The target is a DUF4219 domain-containing protein from pigeon pea, *Cajanus cajan*; the sequence below may be only one domain of it. The binder is a nanobody, numbered straight along its chain rather than by an antibody scheme. Every structure and outcome here was computed by a structure prediction model, and none has been checked by experiment.

Target sequence: MAGLTNGIPLPKLTKDVNYDNWKLQMKALLGSQDNWDVVENGHEEPVTTEGYTNAQLNALKVVRAKDKATLYLLYRAVDESGFEKIANAKSSKEAWDILEKTKKGDERVKQVRLQTLRGKL

Starting nanobody sequence: QVQLQESGGGSVQAGGSLKLSCAASGRISRILEMGWFRQAPGQDREFVATIFWDGDTNYADSVKGRFTISRDNAKNTGYLQMNSLKPEDTAVYYCAAAGFERESGGFSYYYWGQGTQVTVSS

The site lies on two helical stretches of the target and the short loop between them. One stretch offers K68, Y72, Y75 and R76, the loop offers D79, and the other offers E80 and F83. It is therefore a mix of aromatic rings and charges of both signs.

In the starting design, the binder's first loop (CDR1) placed S29, R30, L32 and E33 against Y72, Y75, E80 and F83. Its second loop (CDR2) set W53 on Y75, and D54 and D56 opposite K68. Its third loop (CDR3) packed F100 on D79, E80 and F83, joined G105 to E80 backbone to backbone, and laid F107 and Y109 on R76.

### Design 1: positions 30, 32 and 101

Carrying R to G at position 30, L to P at position 32 and E to Q at position 101, the binder was predicted to form a weaker interaction with the target than the starting design. R30 had packed on the target's E80 and F83, and L32 on Y72, Y75 and F83, while E101 only grazed E80. The model found no reliable placement for the new side chains. Glycine has no side chain to replace R30's packing, which may be part of the loss. The starting design remained the best so far.

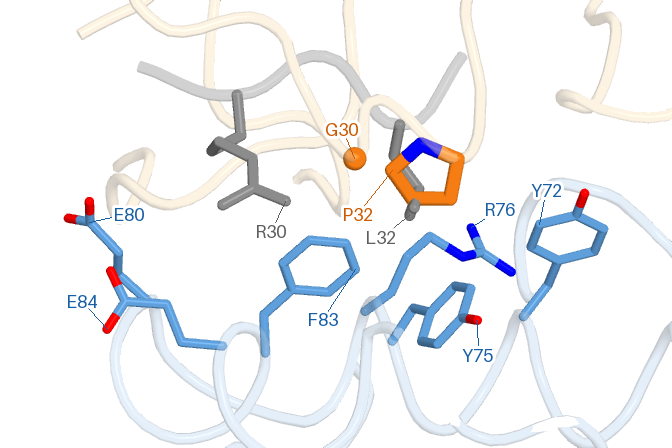
Edits L32P and R30G on the binder, with the old side chains in gray, the new ones in orange and the target's Y72, Y75, R76, E80, F83 and E84 in blue. Here and below, any dashes link polar atoms that lie close in one sampled model; the description keeps to bonds found in a majority of the models.

### Design 2: positions 30, 32 and 100

With R to K at position 30, L to R at position 32 and F to G at position 100, predicted binding came out weaker than for the best design so far. The binder's L32 and F100 had both rested on F83 of the target, and the variant gave no dependable pose to show what replaced them. Two oily side chains were lost from one greasy patch, a likely cause, though the three edits cannot be separated. The starting design was kept.

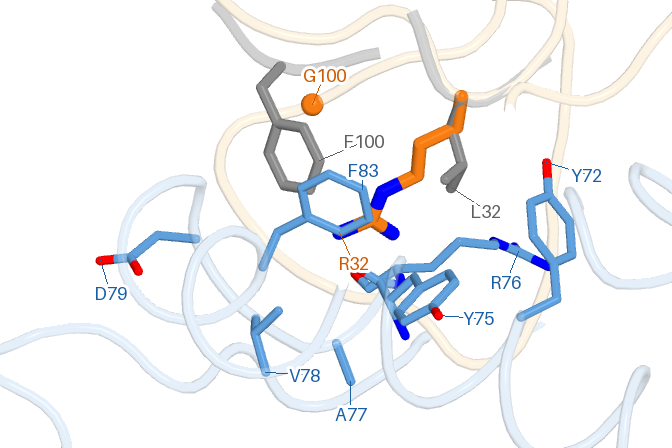
Edits L32R and F100G on the binder, laid onto the earlier design's pose, near the target's Y72, Y75, R76, A77, V78, D79 and F83.

### Design 3: positions 52, 101 and 109

Predicted binding after F to W at position 52, E to D at position 101 and Y to F at position 109 was weaker. In the best design so far, F52 and E101 made only slight contact, with the target's K68 and E80 respectively. Y109 packed on R76 and hydrogen-bonded to it. Phenylalanine has no polar group with which to keep that bond, but the contacts do not show which edit did the harm. The starting design still stood.

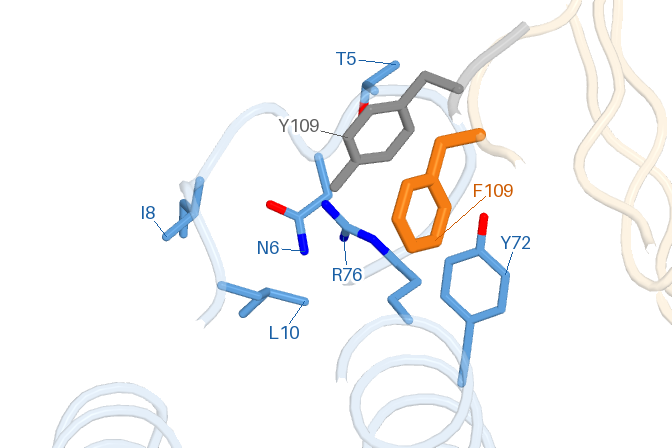
Edit Y109F on the binder, near the target's T5, N6, I8, L10, Y72 and R76.

### Design 4: positions 33, 56 and 105

With E to Q at position 33, D to S at position 56 and G to S at position 105, the binder was predicted to hold the target less firmly. E33 had hydrogen-bonded to the target's Y72, D56 had formed a salt bridge with K68, and G105 had met E80 through the backbone. None of these could be traced in the variant, whose pose was uncertain. Serine carries no charge to pair with K68, which plausibly contributed. The starting design was retained.

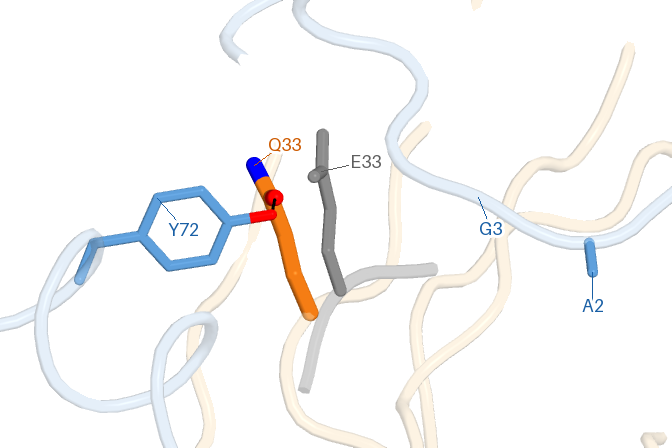
Edit E33Q on the binder, near the target's A2, G3 and Y72.

### Design 5: positions 32 and 110

Carrying L to S at position 32 and Y to D at position 110, the binder was predicted to interact more weakly than the best design so far. L32 had packed on the target's Y72, Y75 and F83, whereas Y110 had no lasting contact. The new arrangement could not be placed with confidence. Serine is smaller and more polar than leucine, so it probably suits those rings less well. The starting design went forward again.

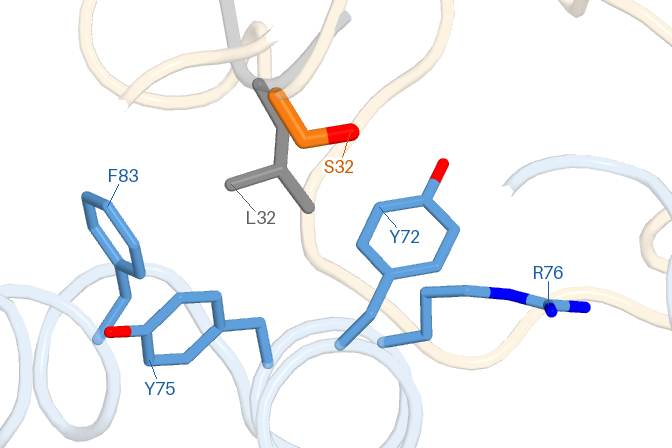
Edit L32S on the binder, laid onto the earlier design's pose, near the target's Y72, Y75, R76 and F83.

### Design 6: positions 106 and 110

With G to L at position 106 and Y to E at position 110, predicted binding came out weaker than for the best design so far. Neither G106 nor Y110 had held a steady contact with the target, and the variant's pose was too unsure to reveal new ones. The contacts therefore do not explain this result. The starting design stayed in place.

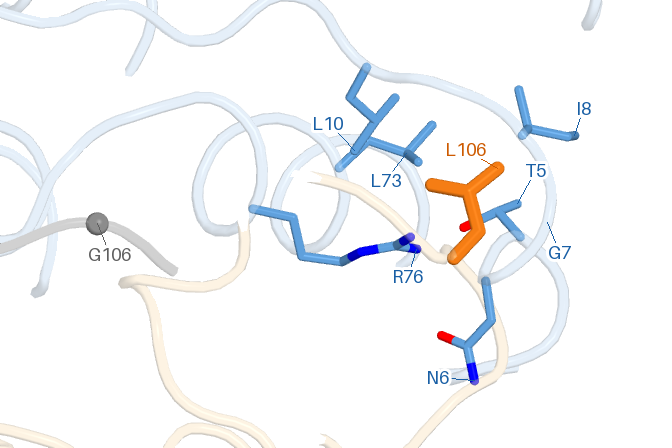
Edit G106L on the binder, laid onto the earlier design's pose, near the target's T5, N6, G7, I8, L10, L73 and R76.

### Design 7: positions 107 and 109

Predicted binding after F to S at position 107 and Y to P at position 109 was stronger. F107 had packed on the target's R76; S107 instead hydrogen-bonded to K12 and to the backbone of R76. P109 kept only a trace of Y109's contact with R76, while the binder's unedited Y110 now packed on L4. Serine's small polar side chain may suit this spot better than a bulky ring, but the two edits were not tested apart. This became the best design so far.

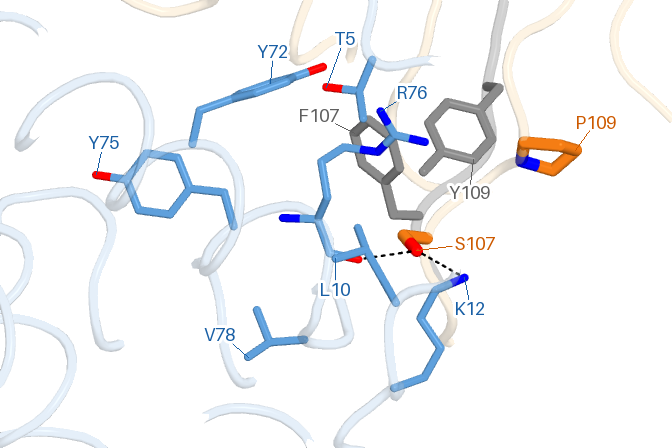
Edits F107S and Y109P on the binder, near the target's T5, L10, K12, Y72, Y75, R76 and V78.

### Design 8: positions 32 and 106

With L to A at position 32 and G to M at position 106, the binder was predicted to hold the target far less firmly. L32 had packed on the target's Y75 and F83, and G106 had lightly touched D79. Neither replacement had a trustworthy position. Alanine offers less oily surface than leucine, a probable part of the loss. The design with S107 and P109 remained the best so far.

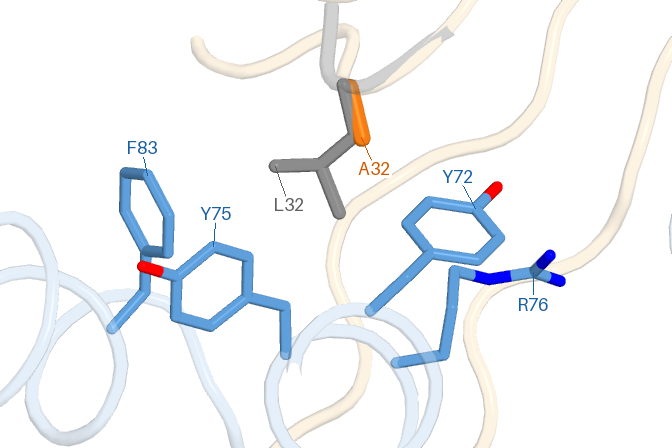
Edit L32A on the binder, laid onto the earlier design's pose, near the target's Y72, Y75, R76 and F83.

### Design 9: positions 56 and 105

Carrying D to E at position 56 and G to R at position 105, the binder was predicted to form an interaction about equal to that of the best design so far. D56's salt bridge with the target's K68 gave way to light contact with K68 and Y72. R105 gained a salt bridge with D16, but S107 lost its hydrogen bonds to K12 and the backbone of R76. The new charge pair may have offset those losses. Without a gain, the edits were not carried forward.

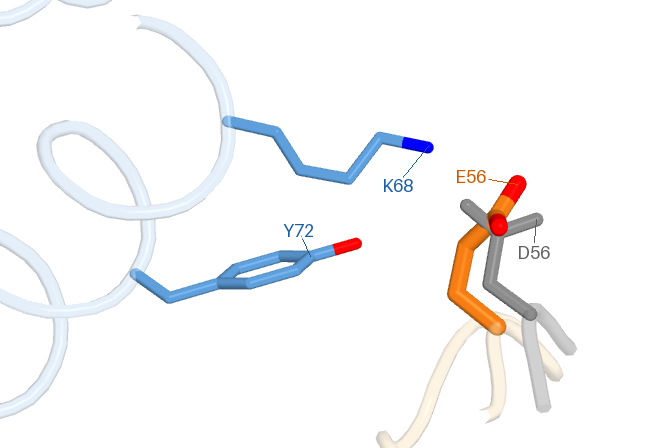
Edit D56E on the binder, near the target's K68 and Y72.

### Design 10: positions 52 and 107

With F to Y at position 52 and S to P at position 107, predicted binding came out far stronger than for the best design so far. Y52 packed on the target's Y72, as F52 had. P107 gave up S107's hydrogen bonds and packed on K12, V78 and D79. Elsewhere, E33 lost its packing on L4 and D54 its salt bridge with K68. Proline's nonpolar surface against V78 may have helped, though neither edit was isolated. Both were carried forward in the new best design so far.

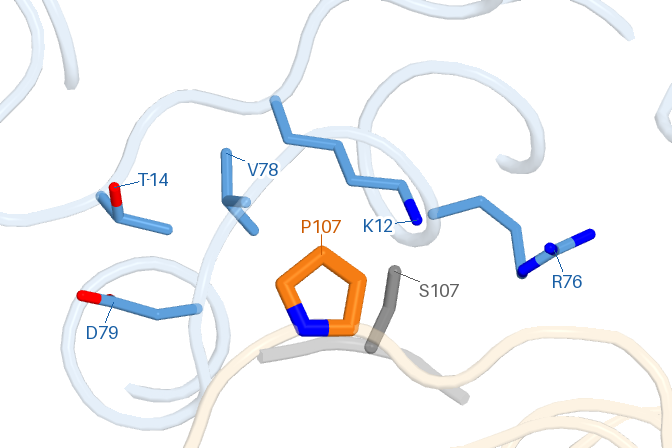
Edit S107P on the binder, near the target's K12, T14, R76, V78 and D79.

### Design 11: positions 54 and 98

Predicted binding after D to Q at position 54 and A to L at position 98 was about the same. D54 had packed on and hydrogen-bonded to the target's Y72. Q54 kept the packing and hydrogen-bonded to K68, Y75 and the backbone of A87 and A89, perhaps helped by its longer side chain. L98 packed on R76, as A98 had. W53 gained a hydrogen bond to the backbone of A87, while P107 lost its contact with D79. Why the richer bonding brought no predicted gain is unclear. The best design so far was unchanged.

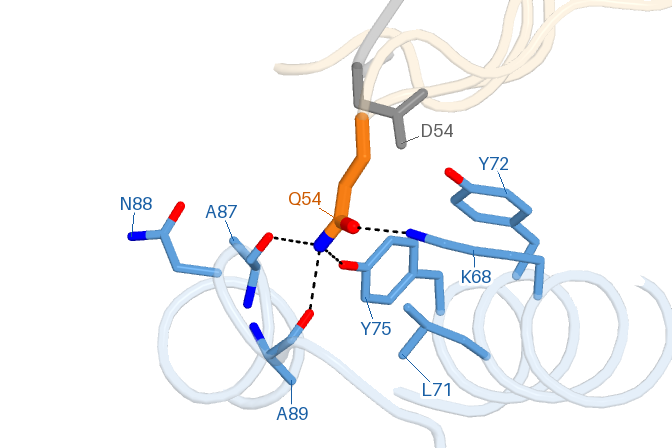
Edit D54Q on the binder, near the target's K68, L71, Y72, Y75, A87, N88 and A89.

### Design 12: positions 32, 107 and 110

With L to F at position 32, P to S at position 107 and Y to W at position 110, the binder was predicted to hold the target far less firmly. The best design so far had L32 on the target's Y75 and F83, P107 on K12, V78 and D79, and Y110 on L4 and R76, with a hydrogen bond to R76. No clear pose emerged for the variant. Serine has less nonpolar surface than proline to set against V78, one possible contribution among three edits. None was kept.

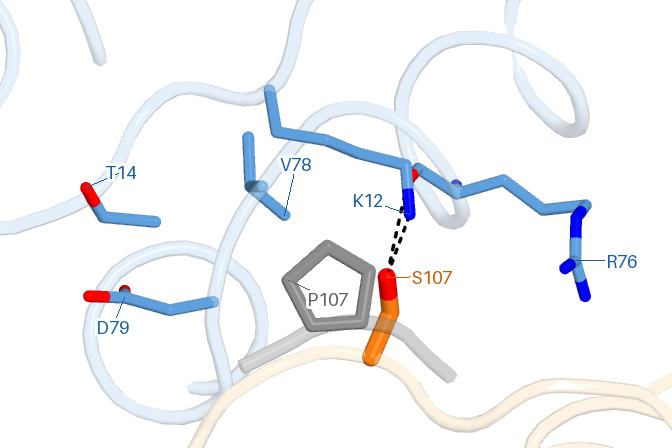
Edit P107S on the binder, near the target's K12, T14, R76, V78 and D79.

### Design 13: positions 33 and 53

Carrying E to W at position 33 and W to Y at position 53, the binder was predicted to form a far weaker interaction than the best design so far. E33 had formed a salt bridge with the target's R76, and W53 had packed on Y75, F83 and A87. The replacements could not be located reliably. Tryptophan has no charge to pair with R76, a likely part of the cost. The best design so far held its place.

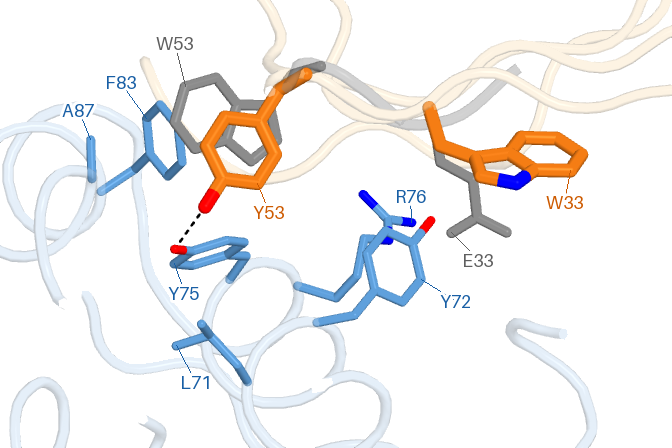
Edits W53Y and E33W on the binder, near the target's L71, Y72, Y75, R76, F83 and A87.

### Design 14: positions 52, 53 and 100

With Y to F at position 52, W to F at position 53 and F to P at position 100, predicted binding came out far weaker than for the best design so far. Y52 had packed on the target's Y72, W53 on Y75, F83 and A87, and F100 on D79, E80 and F83. The modelled variant settled into no convincing pose. Less aromatic surface at positions 53 and 100 is a plausible reason. The edits were dropped.

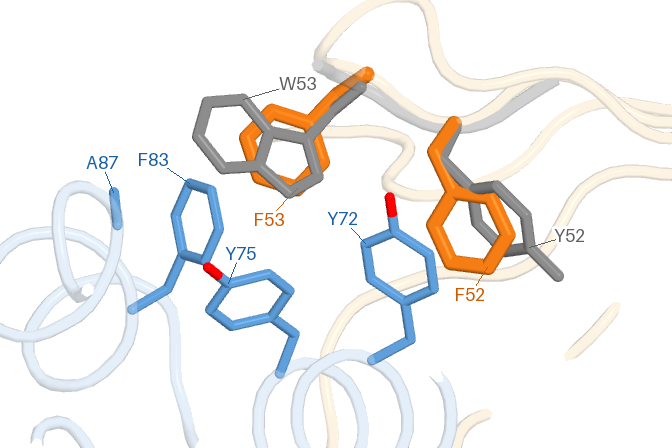
Edits W53F and Y52F on the binder, laid onto the earlier design's pose, near the target's Y72, Y75, F83 and A87.

### Design 15: positions 32 and 108

Predicted binding after L to I at position 32 and S to D at position 108 was far weaker. L32 had packed on the target's Y75 and F83, and S108 had brushed K12 and R76. Isoleucine is about as oily as leucine, and aspartate's negative charge might have been expected to suit two positive neighbors. With the variant's pose unresolved, the contacts do not explain the drop. The best design so far was kept.

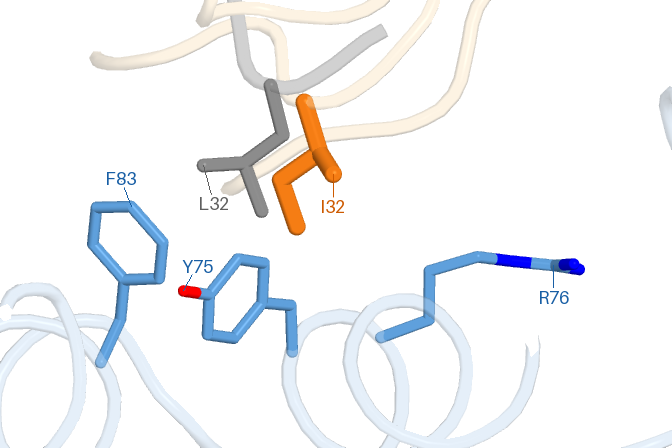
Edit L32I on the binder, near the target's Y75, R76 and F83.

### Design 16: positions 52 and 100

With Y to R at position 52 and F to M at position 100, the binder was predicted to hold the target far less firmly. Y52 had lain on the target's Y72, and F100 on D79, E80 and F83. Neither new contact could be read with confidence. Both edits removed an aromatic ring from a site rich in them, which may account for the loss. The best design so far was again unchanged.

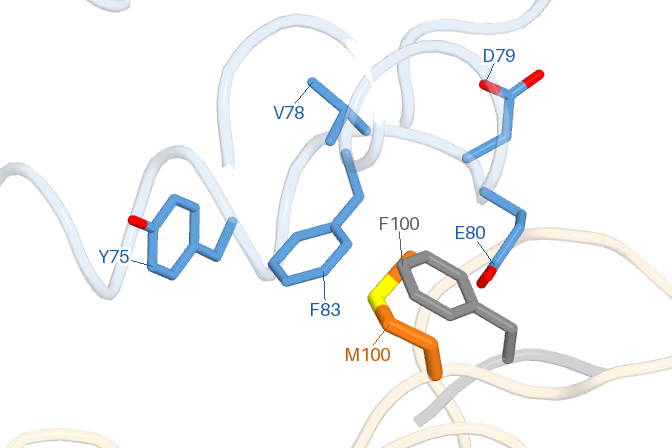
Edit F100M on the binder, near the target's Y75, V78, D79, E80 and F83.

### Design 17: positions 106, 107 and 109

Carrying G to L at position 106, P to F at position 107 and P to Y at position 109, the binder was predicted to interact more weakly than the best design so far. L106 lightly touched the target's T14 and D79, and Y109 packed on G7, where P109 had no steady contact. F107 packed on R76 and gave up P107's contacts with K12, V78 and D79. That exchange may have cost more than Y109 gained. The edits were not adopted.

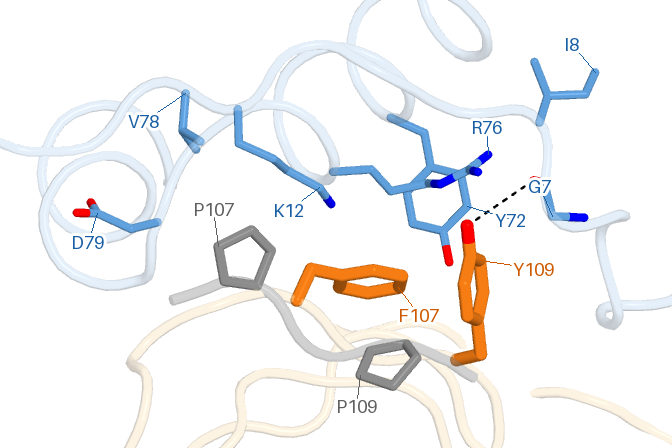
Edits P107F and P109Y on the binder, near the target's G7, I8, K12, Y72, R76, V78 and D79.

### Design 18: positions 30, 54 and 106

With R to K at position 30, D to Q at position 54 and G to L at position 106, predicted binding came out stronger than for the best design so far. K30 kept R30's salt bridges with the target's E80 and E84 and its packing on F83. Q54 hydrogen-bonded to K68, Y75 and the backbone of A87 and A89, while L106 packed on T14. W53 lost its contact with A87, and P107 its contact with D79. The added polar and nonpolar contacts may together outweigh those losses, but no variant separates them. All three edits were carried forward.

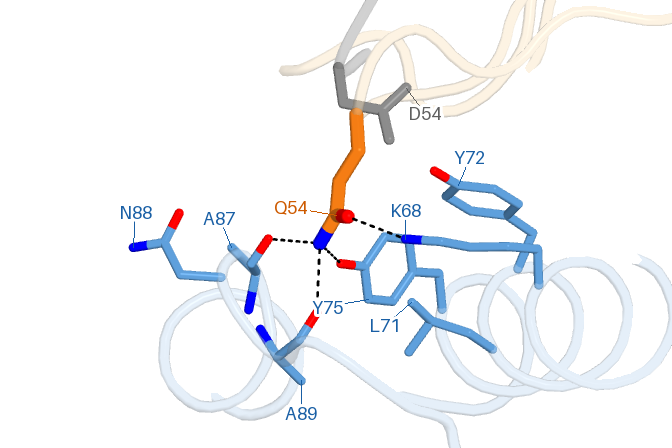
Edit D54Q on the binder, near the target's K68, L71, Y72, Y75, A87, N88 and A89.

### The overall best and what this target wants

Design 18 was the overall best, with predicted binding far stronger than the starting design's. It differs from the start by K30, Y52, Q54, L106, P107 and P109.

Final nanobody sequence: QVQLQESGGGSVQAGGSLKLSCAASGRISKILEMGWFRQAPGQDREFVATIYWQGDTNYADSVKGRFTISRDNAKNTGYLQMNSLKPEDTAVYYCAAAGFERESGLPSPYYWGQGTQVTVSS

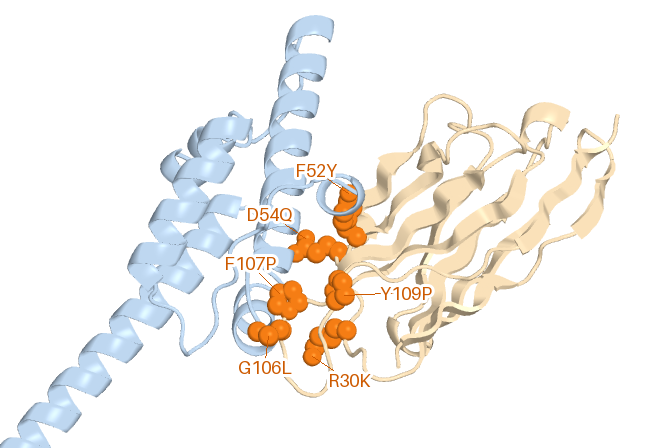
The whole final complex, with the target in pale blue, the binder in pale orange and the side chains that differ from the start as orange spheres.

The predictions favor an oily and aromatic core facing the target's Y72, Y75 and F83, ringed by matched charges. In the binder, L32, W53 and F100 form much of that core. Every replacement tried at these positions was predicted to do worse, even isoleucine or phenylalanine at 32, but always alongside other edits. Position 52 favors an aromatic side chain on Y72, with tyrosine in the best design.

Around the core, position 30 suits a positive side chain facing E80 and E84. Lysine appeared in both a weaker and a stronger design, so its own effect is open. An acid at 33 faces R76, and uncharged replacements there came with losses. An acid at 56 faces K68; glutamate was tolerated, while serine came with a loss. Glutamine at 54 can bond widely, though its own benefit is unproven.

In the third loop, the predictions favor proline at 107, against K12, R76 and V78, over the phenylalanine tried there. Leucine at 106 can pack on T14, but it also appeared in weaker designs. Tyrosine at 110 reaches M1, G3 and L4, and its replacements all came with losses.

What to avoid, on these predictions, is thinning the oily core, removing the acid at 33 or the charge at 56, or returning a bulky ring to 107. Because edits were tested together, these are leanings to test one at a time, not settled rules.